How can a small protein grip a surface where greasy side chains lie among arginines and exposed loop backbone? It has to cover the nonpolar parts without stranding charges or hydrogen-bonding groups away from water. That is the problem posed by this target, an HTH DNA binding domain-containing protein from Hyphomicrobiales.

Target sequence: MRDHDRWMVARDALLLKVRGRRESSSLPRLVDLVLARALVSAGTIADELGVTPRAAQTLVADLGLRELTGRERYRAWGIL

Starting design, a minibinder with two helices: SPDSAELKARLQKKLEDQAKELRRDFIANDPEDGDDGGGGDEEPKAEAYEAVQEIIRRFMERILAALDQ

Structure prediction before any mutation:
Amino acid sequence: MRDHDRWMVARDALLLKVRGRRESSSLPRLVDLVLARALVSAGTIADELGVTPRAAQTLVADLGLRELTGRERYRAWGIL
Amino acid sequence: SPDSAELKARLQKKLEDQAKELRRDFIANDPEDGDDGGGGDEEPKAEAYEAVQEIIRRFMERILAALDQ
Repeated sequence: MRDHDRWMVARDALLLKVRGRRESSSLPRLVDLVLARALVSAGTIADELGVTPRAAQTLVADLGLRELTGRERYRAWGIL
Repeated sequence: SPDSAELKARLQKKLEDQAKELRRDFIANDPEDGDDGGGGDEEPKAEAYEAVQEIIRRFMERILAALDQ
């Protein structure tokens, strides 16, 4: 009971980021996806949100997610 | 920390699911796909698998560091 998942703390922090950014209707949907999947690629975001891969990359940048690999290909983002 | 062992187990399971999805996405949909892997069909898959392993490792490191802070 007292040991709530630290995932819930990260979740609250991510939700606070979205509350300050209401420019895109897709941003809250991206937050839900990232919380459910932990890691996402631009292809996953595009497929799930119905956006282009370019739009997906814009959304992750708006949310402040970091790319994990530094590669040009095979990029992924996490909830941190 | 008291959360590390249990959280690592839960994170491991979730990340195994995401690794499967990432590999599928990297191989099937992204980028120049099989034709660009003209250096052999297996080479693009190997690079994608290596990328997924690196993603999982780096993500785990960041989560554990964030939970320790």

All structures and binding effects here come from computation, not experiment. Swaps are always in the binder, and the target's residues are marked as such. Each mutant is built on and compared with the running best, initially the starting design.

## Mutant 1

What does E21L+F59Y do? E21, in helix 1, forms a salt bridge with target R37. F59, in helix 2, rests against target W7, A38, L39 and L68.

Prediction: The pair is expected to help and is carried forward. L21 only grazes target R37, while Y59 hydrogen-bonds to the backbone of target A38, I79 and L80. Tyrosine may suit this spot by offering both a ring and a hydroxyl, though neither swap is tested alone.

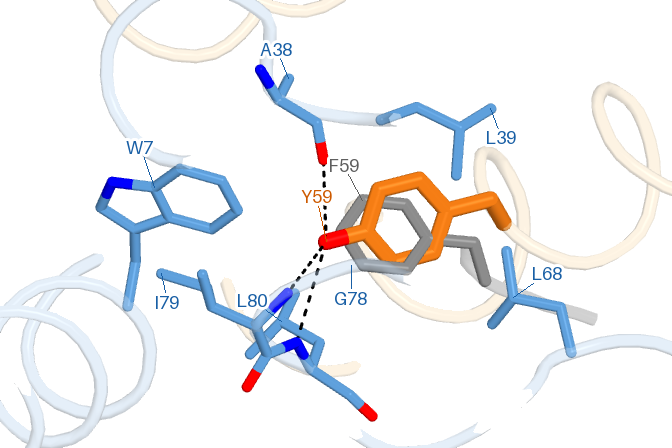
F59Y near target A38, I79 and L80, with the old side chain gray, the new one orange and target residues blue. Throughout, dashed lines are the polar contacts of just the one model drawn; the text goes by what most predictions agree on, which may be fewer bonds.

## Mutant 2

How does D3E+P44S+A51S+I55L fare? Binder D3 and P44 make only glancing contact, A51 meets target Y74, and I55 lies against target L39, T69 and A76.

Prediction: It scores far below the running best, with no reliable placement on the target. A polar serine or differently branched leucine could disturb the nonpolar packing of helix 2.

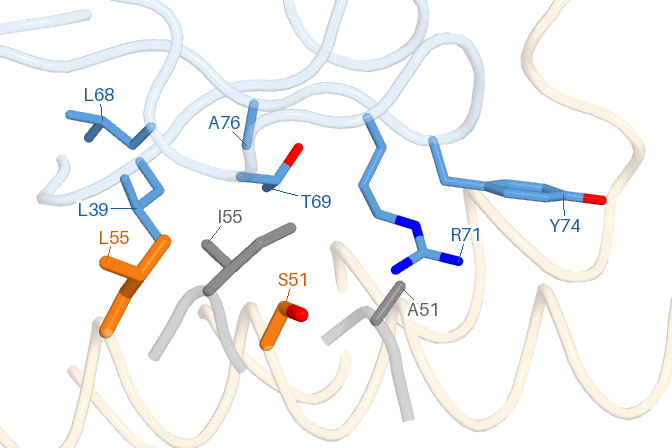
I55L and A51S near target L39, T69, Y74 and A76.

## Mutant 3

What follows from N29D+P44R? N29 has no lasting contact, and P44 brushes target Y74.

Prediction: Predicted affinity falls. D29 gains a salt bridge to target R75, and R44 meets target Y74 near the like-charged target R73. The binder shifts, however, and helix 1 loses contacts with target W7, A36 and A38, which may outweigh the gains.

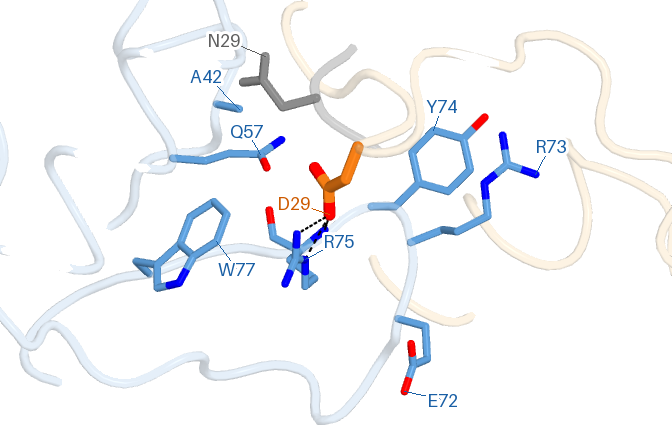
N29D near target Q57 and R75, with the old binder laid onto the new pose.

## Mutant 4

What about N29D+R62N? N29 lacks a steady partner. R62 touches target L80 and hydrogen-bonds to its backbone, close to target R66.

Prediction: The mutant underperforms badly in silico, and its position is uncertain. Shorter asparagine may not reach target L80, but N29D could also be responsible.

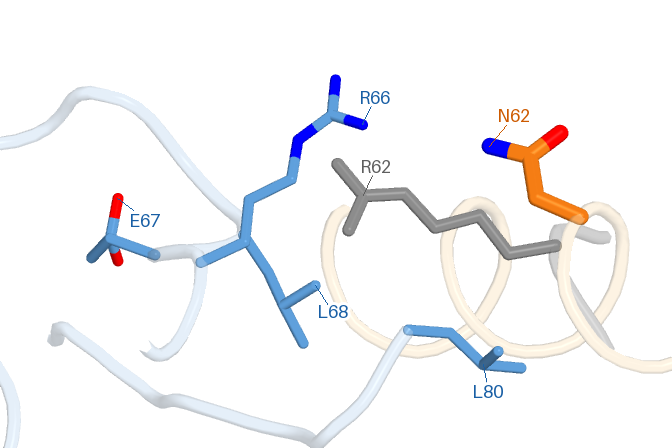
R62N near target R66 and L80, with the mutant laid onto the earlier pose.

## Mutant 5

What happens with I55A+I63A+A66L+L67I, all in helix 2? I55 contacts target L39, T69 and A76, and I63 target L80. A66 meets target R6 and L80, and L67 target D3 and H4.

Prediction: Predicted affinity rises, and all four swaps stay. A55 sits against target L39 and L68, L66 keeps its predecessor's partners, and A63 and I67 make little or no contact. Smaller side chains may let the helices settle differently: L22 now reaches target A76, and F26 target R75.

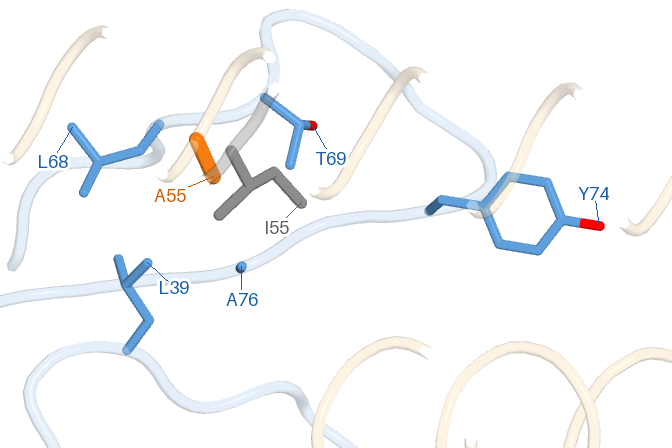
I55A near target L39, L68, T69 and A76.

## Mutant 6

How does A48Y+A63G compare? A48 leans on target Y74, while A63 skims target L80.

Prediction: This pair is expected to hurt. Both positions keep their contacts, so these offer no explanation. Glycine's flexibility may destabilize helix 2.

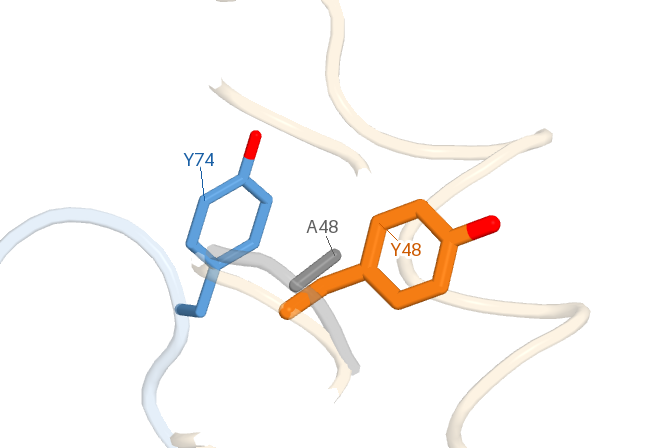
A48Y beside target Y74.

## Mutant 7

What does K14L+A51L bring? K14, in helix 1, grazes target L35, A36 and A38. A51 sits against target T69 and Y74.

Prediction: It scores below the running best. L14 remains peripheral, and L51 contacts target R71 and Y74. Extra bulk at 51 may displace its neighbors, since E50 loses a salt bridge to target R71, and E54 and R58 lose packing.

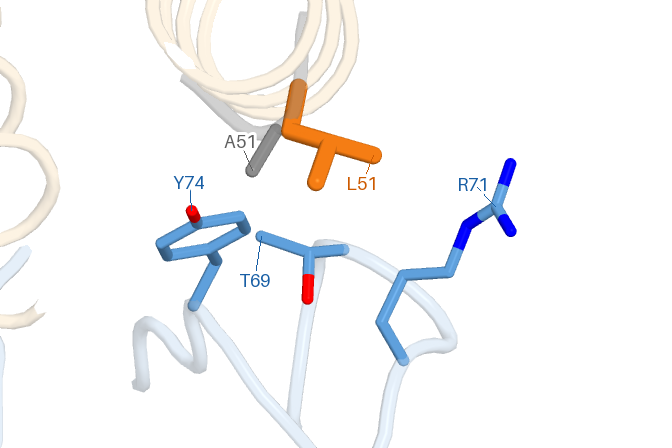
A51L near target T69, R71 and Y74.

## Mutant 8

What is the effect of D25Y+I56M? D25 hydrogen-bonds to target S41 and touches target G43, near the like-charged target D47. I56 contacts target L39.

Prediction: The swaps are predicted to be harmless but bring no clear gain, and are not kept. Y25 hydrogen-bonds to target D47, while M56 hardly reaches target L39. Relieved repulsion and lost contacts may cancel.

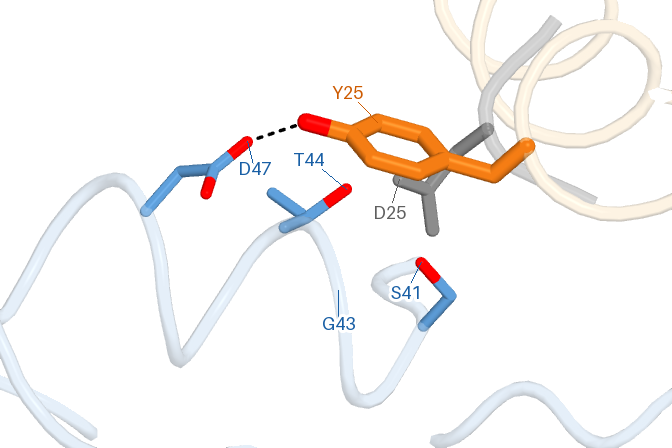
D25Y near target S41, G43, T44 and D47.

## Mutant 9

Where does K14F+P44R lead? K14 lightly touches target L35, A36 and A38, and P44 makes a backbone hydrogen bond to target Y74.

Prediction: The mutant outperforms the running best in silico and replaces it. F14 settles on target A38, whose backbone gains a hydrogen bond from Q18. R44 keeps the bond to target Y74 and lies along target R73 despite their like charges. Since P44R also appears in unsuccessful mutant 3, F14 is a plausible but unproven source of the gain.

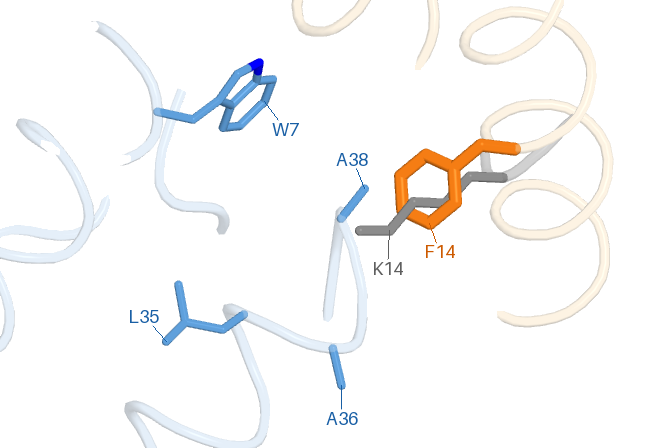
K14F near target L35, A36 and A38.

## Mutant 10

How does L7E+R44E+E54W+A55Y fare? L7 contacts target D3, R44 target R73 and Y74, and E54 target T69. A55 nestles among target L39, L68 and T69.

Prediction: Predicted affinity falls sharply. E7 and W54 have no steady partners, and E44 meets target R71 and Y74. The binder shifts, with Y55 bonding to the backbone of target A38, I79 and L80, while F14 and Q18 lose target A38. Tyrosine is probably too large for alanine's space.

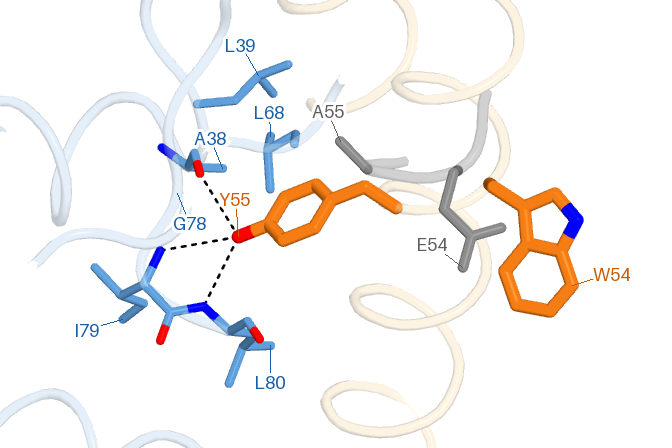
A55Y and E54W near target A38, L68 and L80, with the old binder laid onto the new pose.

## Mutant 11

What comes of F14T+L15V+Y59F+Q69N? F14 rests on target A38, which L15 grazes. Y59 contacts target A38, L39, L68 and L80, and Q69 brushes target R6.

Prediction: The set is predicted to be harmful. T14, V15 and N69 make only faint contact, and Q18 loses target A38. F59 retains the packing of Y59, whose earlier hydrogen bonds are already absent, so losing the ring at 14 may matter more.

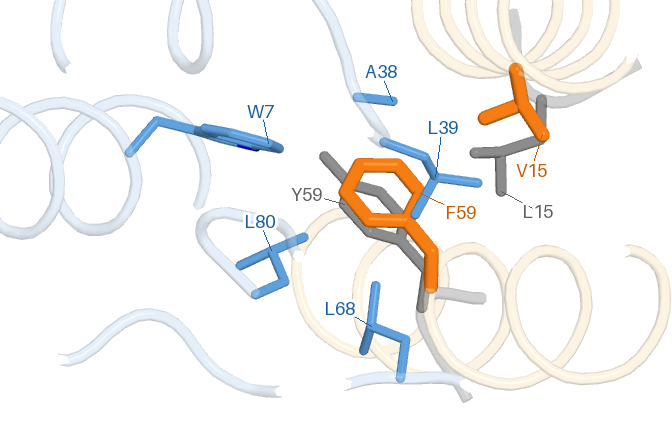
Y59F and L15V near target A38, L39, L68 and L80.

## Mutant 12

What does F26Y+R58L change? F26, in helix 1, lies against target S41, Y74 and R75. R58, in helix 2, touches target L68.

Prediction: It scores far below the running best. Both positions keep their partners, and Y26 adds hydrogen bonds to the backbone of target Y74 and R75. Yet A55 loses target L39, L68 and T69, suggesting that one or both swaps unseat helix 2.

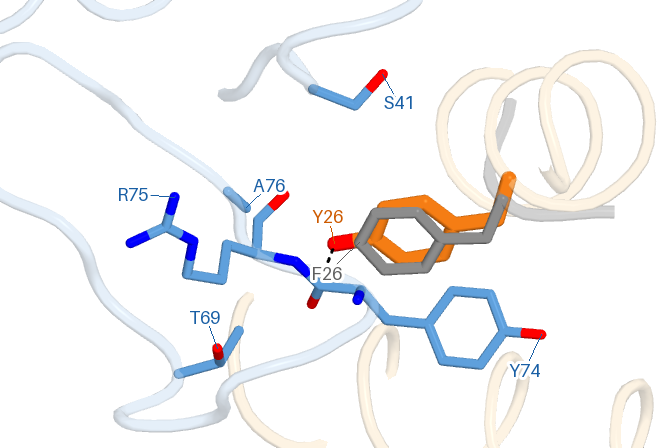
F26Y near target S41, Y74 and R75.

## Mutant 13

What about S4K+R24H? Both positions lie in helix 1 without steady target contact.

Prediction: Predicted affinity is essentially unchanged, and the running best stands. Neither new side chain engages the target, which probably explains the indifference.

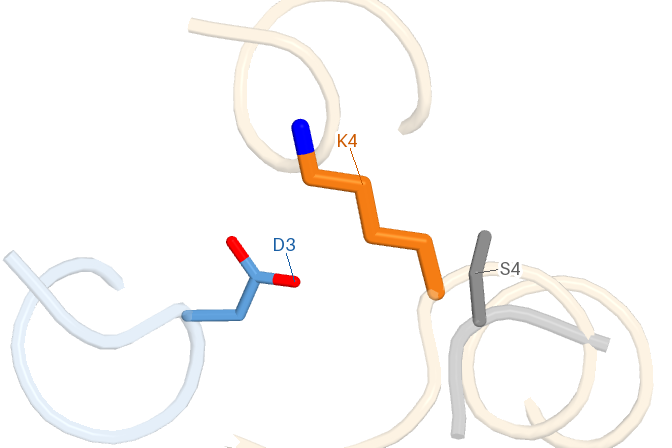
S4K shown with target D3.

## Mutant 14

How does F26V+E54Q compare? F26 contacts target S41, Y74 and R75, and E54 meets target T69.

Prediction: The pair is expected to hurt greatly, and no dependable bound arrangement emerges. Valine likely cannot fill the ring's place, although E54Q may contribute.

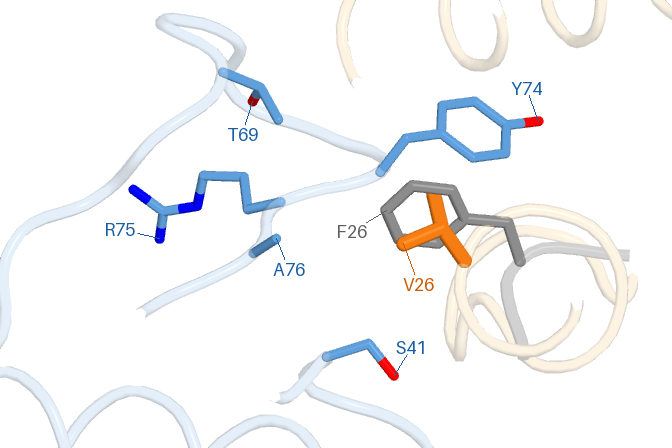
F26V near target S41, Y74 and R75.

## Mutant 15

What happens with F26I+Q69K? F26 rests on target S41, Y74 and R75, while the terminal Q69 skims target R6.

Prediction: This mutant underperforms severely in silico and cannot be placed with confidence. Isoleucine is also greasy, hinting that position 26 needs shape as well as hydrophobicity, though Q69K clouds the comparison.

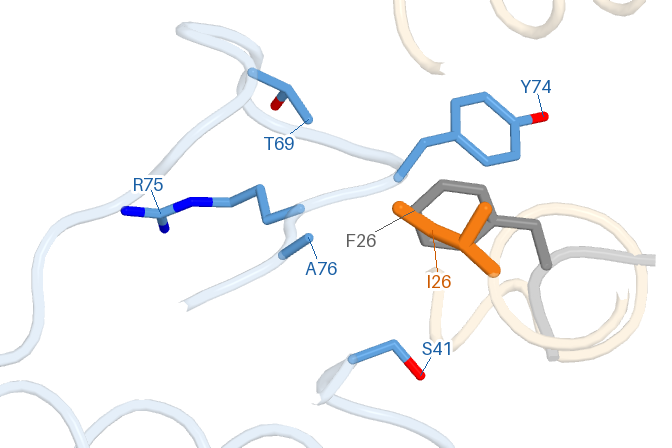
F26I near target S41, Y74 and R75.

## Mutant 16

What does P31L+A48L do? P31, at the end of helix 1, grazes target R73. A48 touches target Y74.

Prediction: It scores above the running best, and both swaps are kept. L31 has no steady contact, and L48 stays on target Y74. The contacts show no clear cause, but leucine may cover that ring better than alanine, or support a helix better than proline.

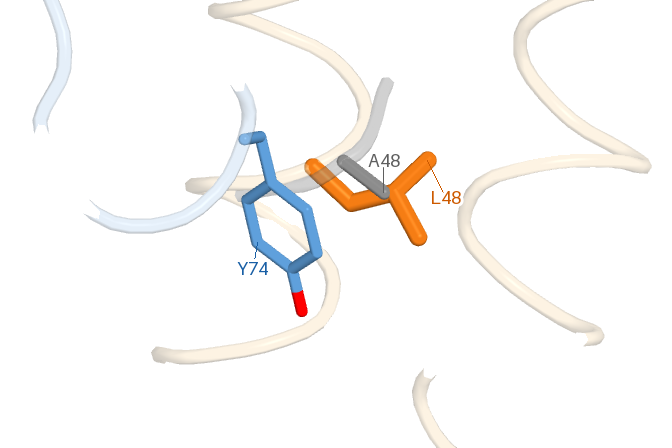
A48L beside target Y74.

## Mutant 17

What follows from F26A+R44L+E47I+I67L? F26 contacts target S41, Y74 and R75, and R44 target R73 and Y74. E47 also meets target Y74, and I67 touches target D3.

Prediction: The combination is predicted to be very harmful, leaving no trustworthy model of the complex. Three swaps alter the neighbors of target Y74, probably dismantling the packing around it.

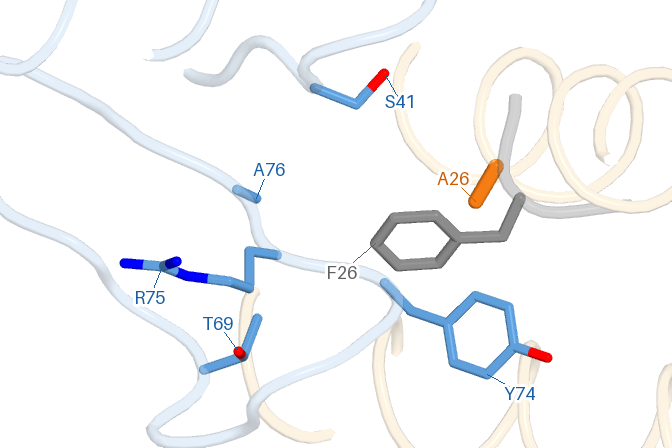
F26A near target S41, Y74 and R75.

## The resulting design

The overall best is mutant 16, which scores far above the start and has a confidently predicted interface. It carries K14F+E21L+P31L+P44R+A48L+I55A+F59Y+I63A+A66L+L67I.

Final sequence: SPDSAELKARLQKFLEDQAKLLRRDFIANDLEDGDDGGGGDEERKAELYEAVQEAIRRYMERALALIDQ

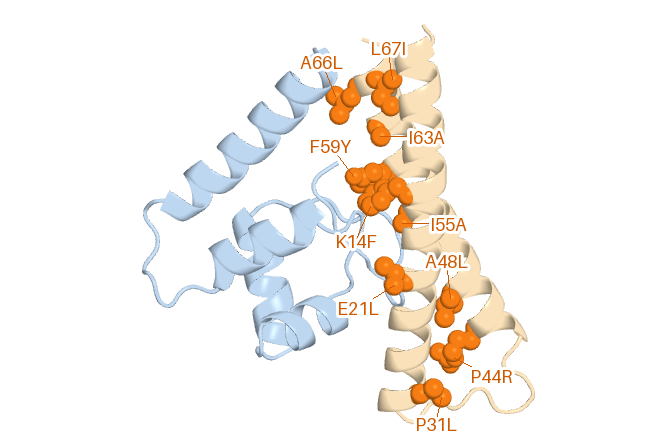
The whole final complex, with the target pale blue, the binder pale orange and side chains that differ from the start as orange spheres.

## What this target wants

Every mutant combines swaps, so preferences at single positions are inferences. On helix 1, the predictions favor phenylalanine at 26 against target S41, Y74 and R75, and an aromatic ring at 14 over target A38. L22 adds nonpolar contact with target L39 and A76.

On helix 2, they favor small side chains at 51 and 55, close to target T69, leucine at 48 on target Y74, and tyrosine at 59 against target A38 and L80. Polar groups complete the modelled interface: Q18 bonds to the backbone of target A38, while D25, D30 and E50 pair with target R37, R73 and R71, respectively.

The predictions argue against replacing F26, adding bulk at 51 or 55, or putting glycine at 63. They also disfavor new hydrogen bonds or salt bridges that come at the cost of unseating a helix.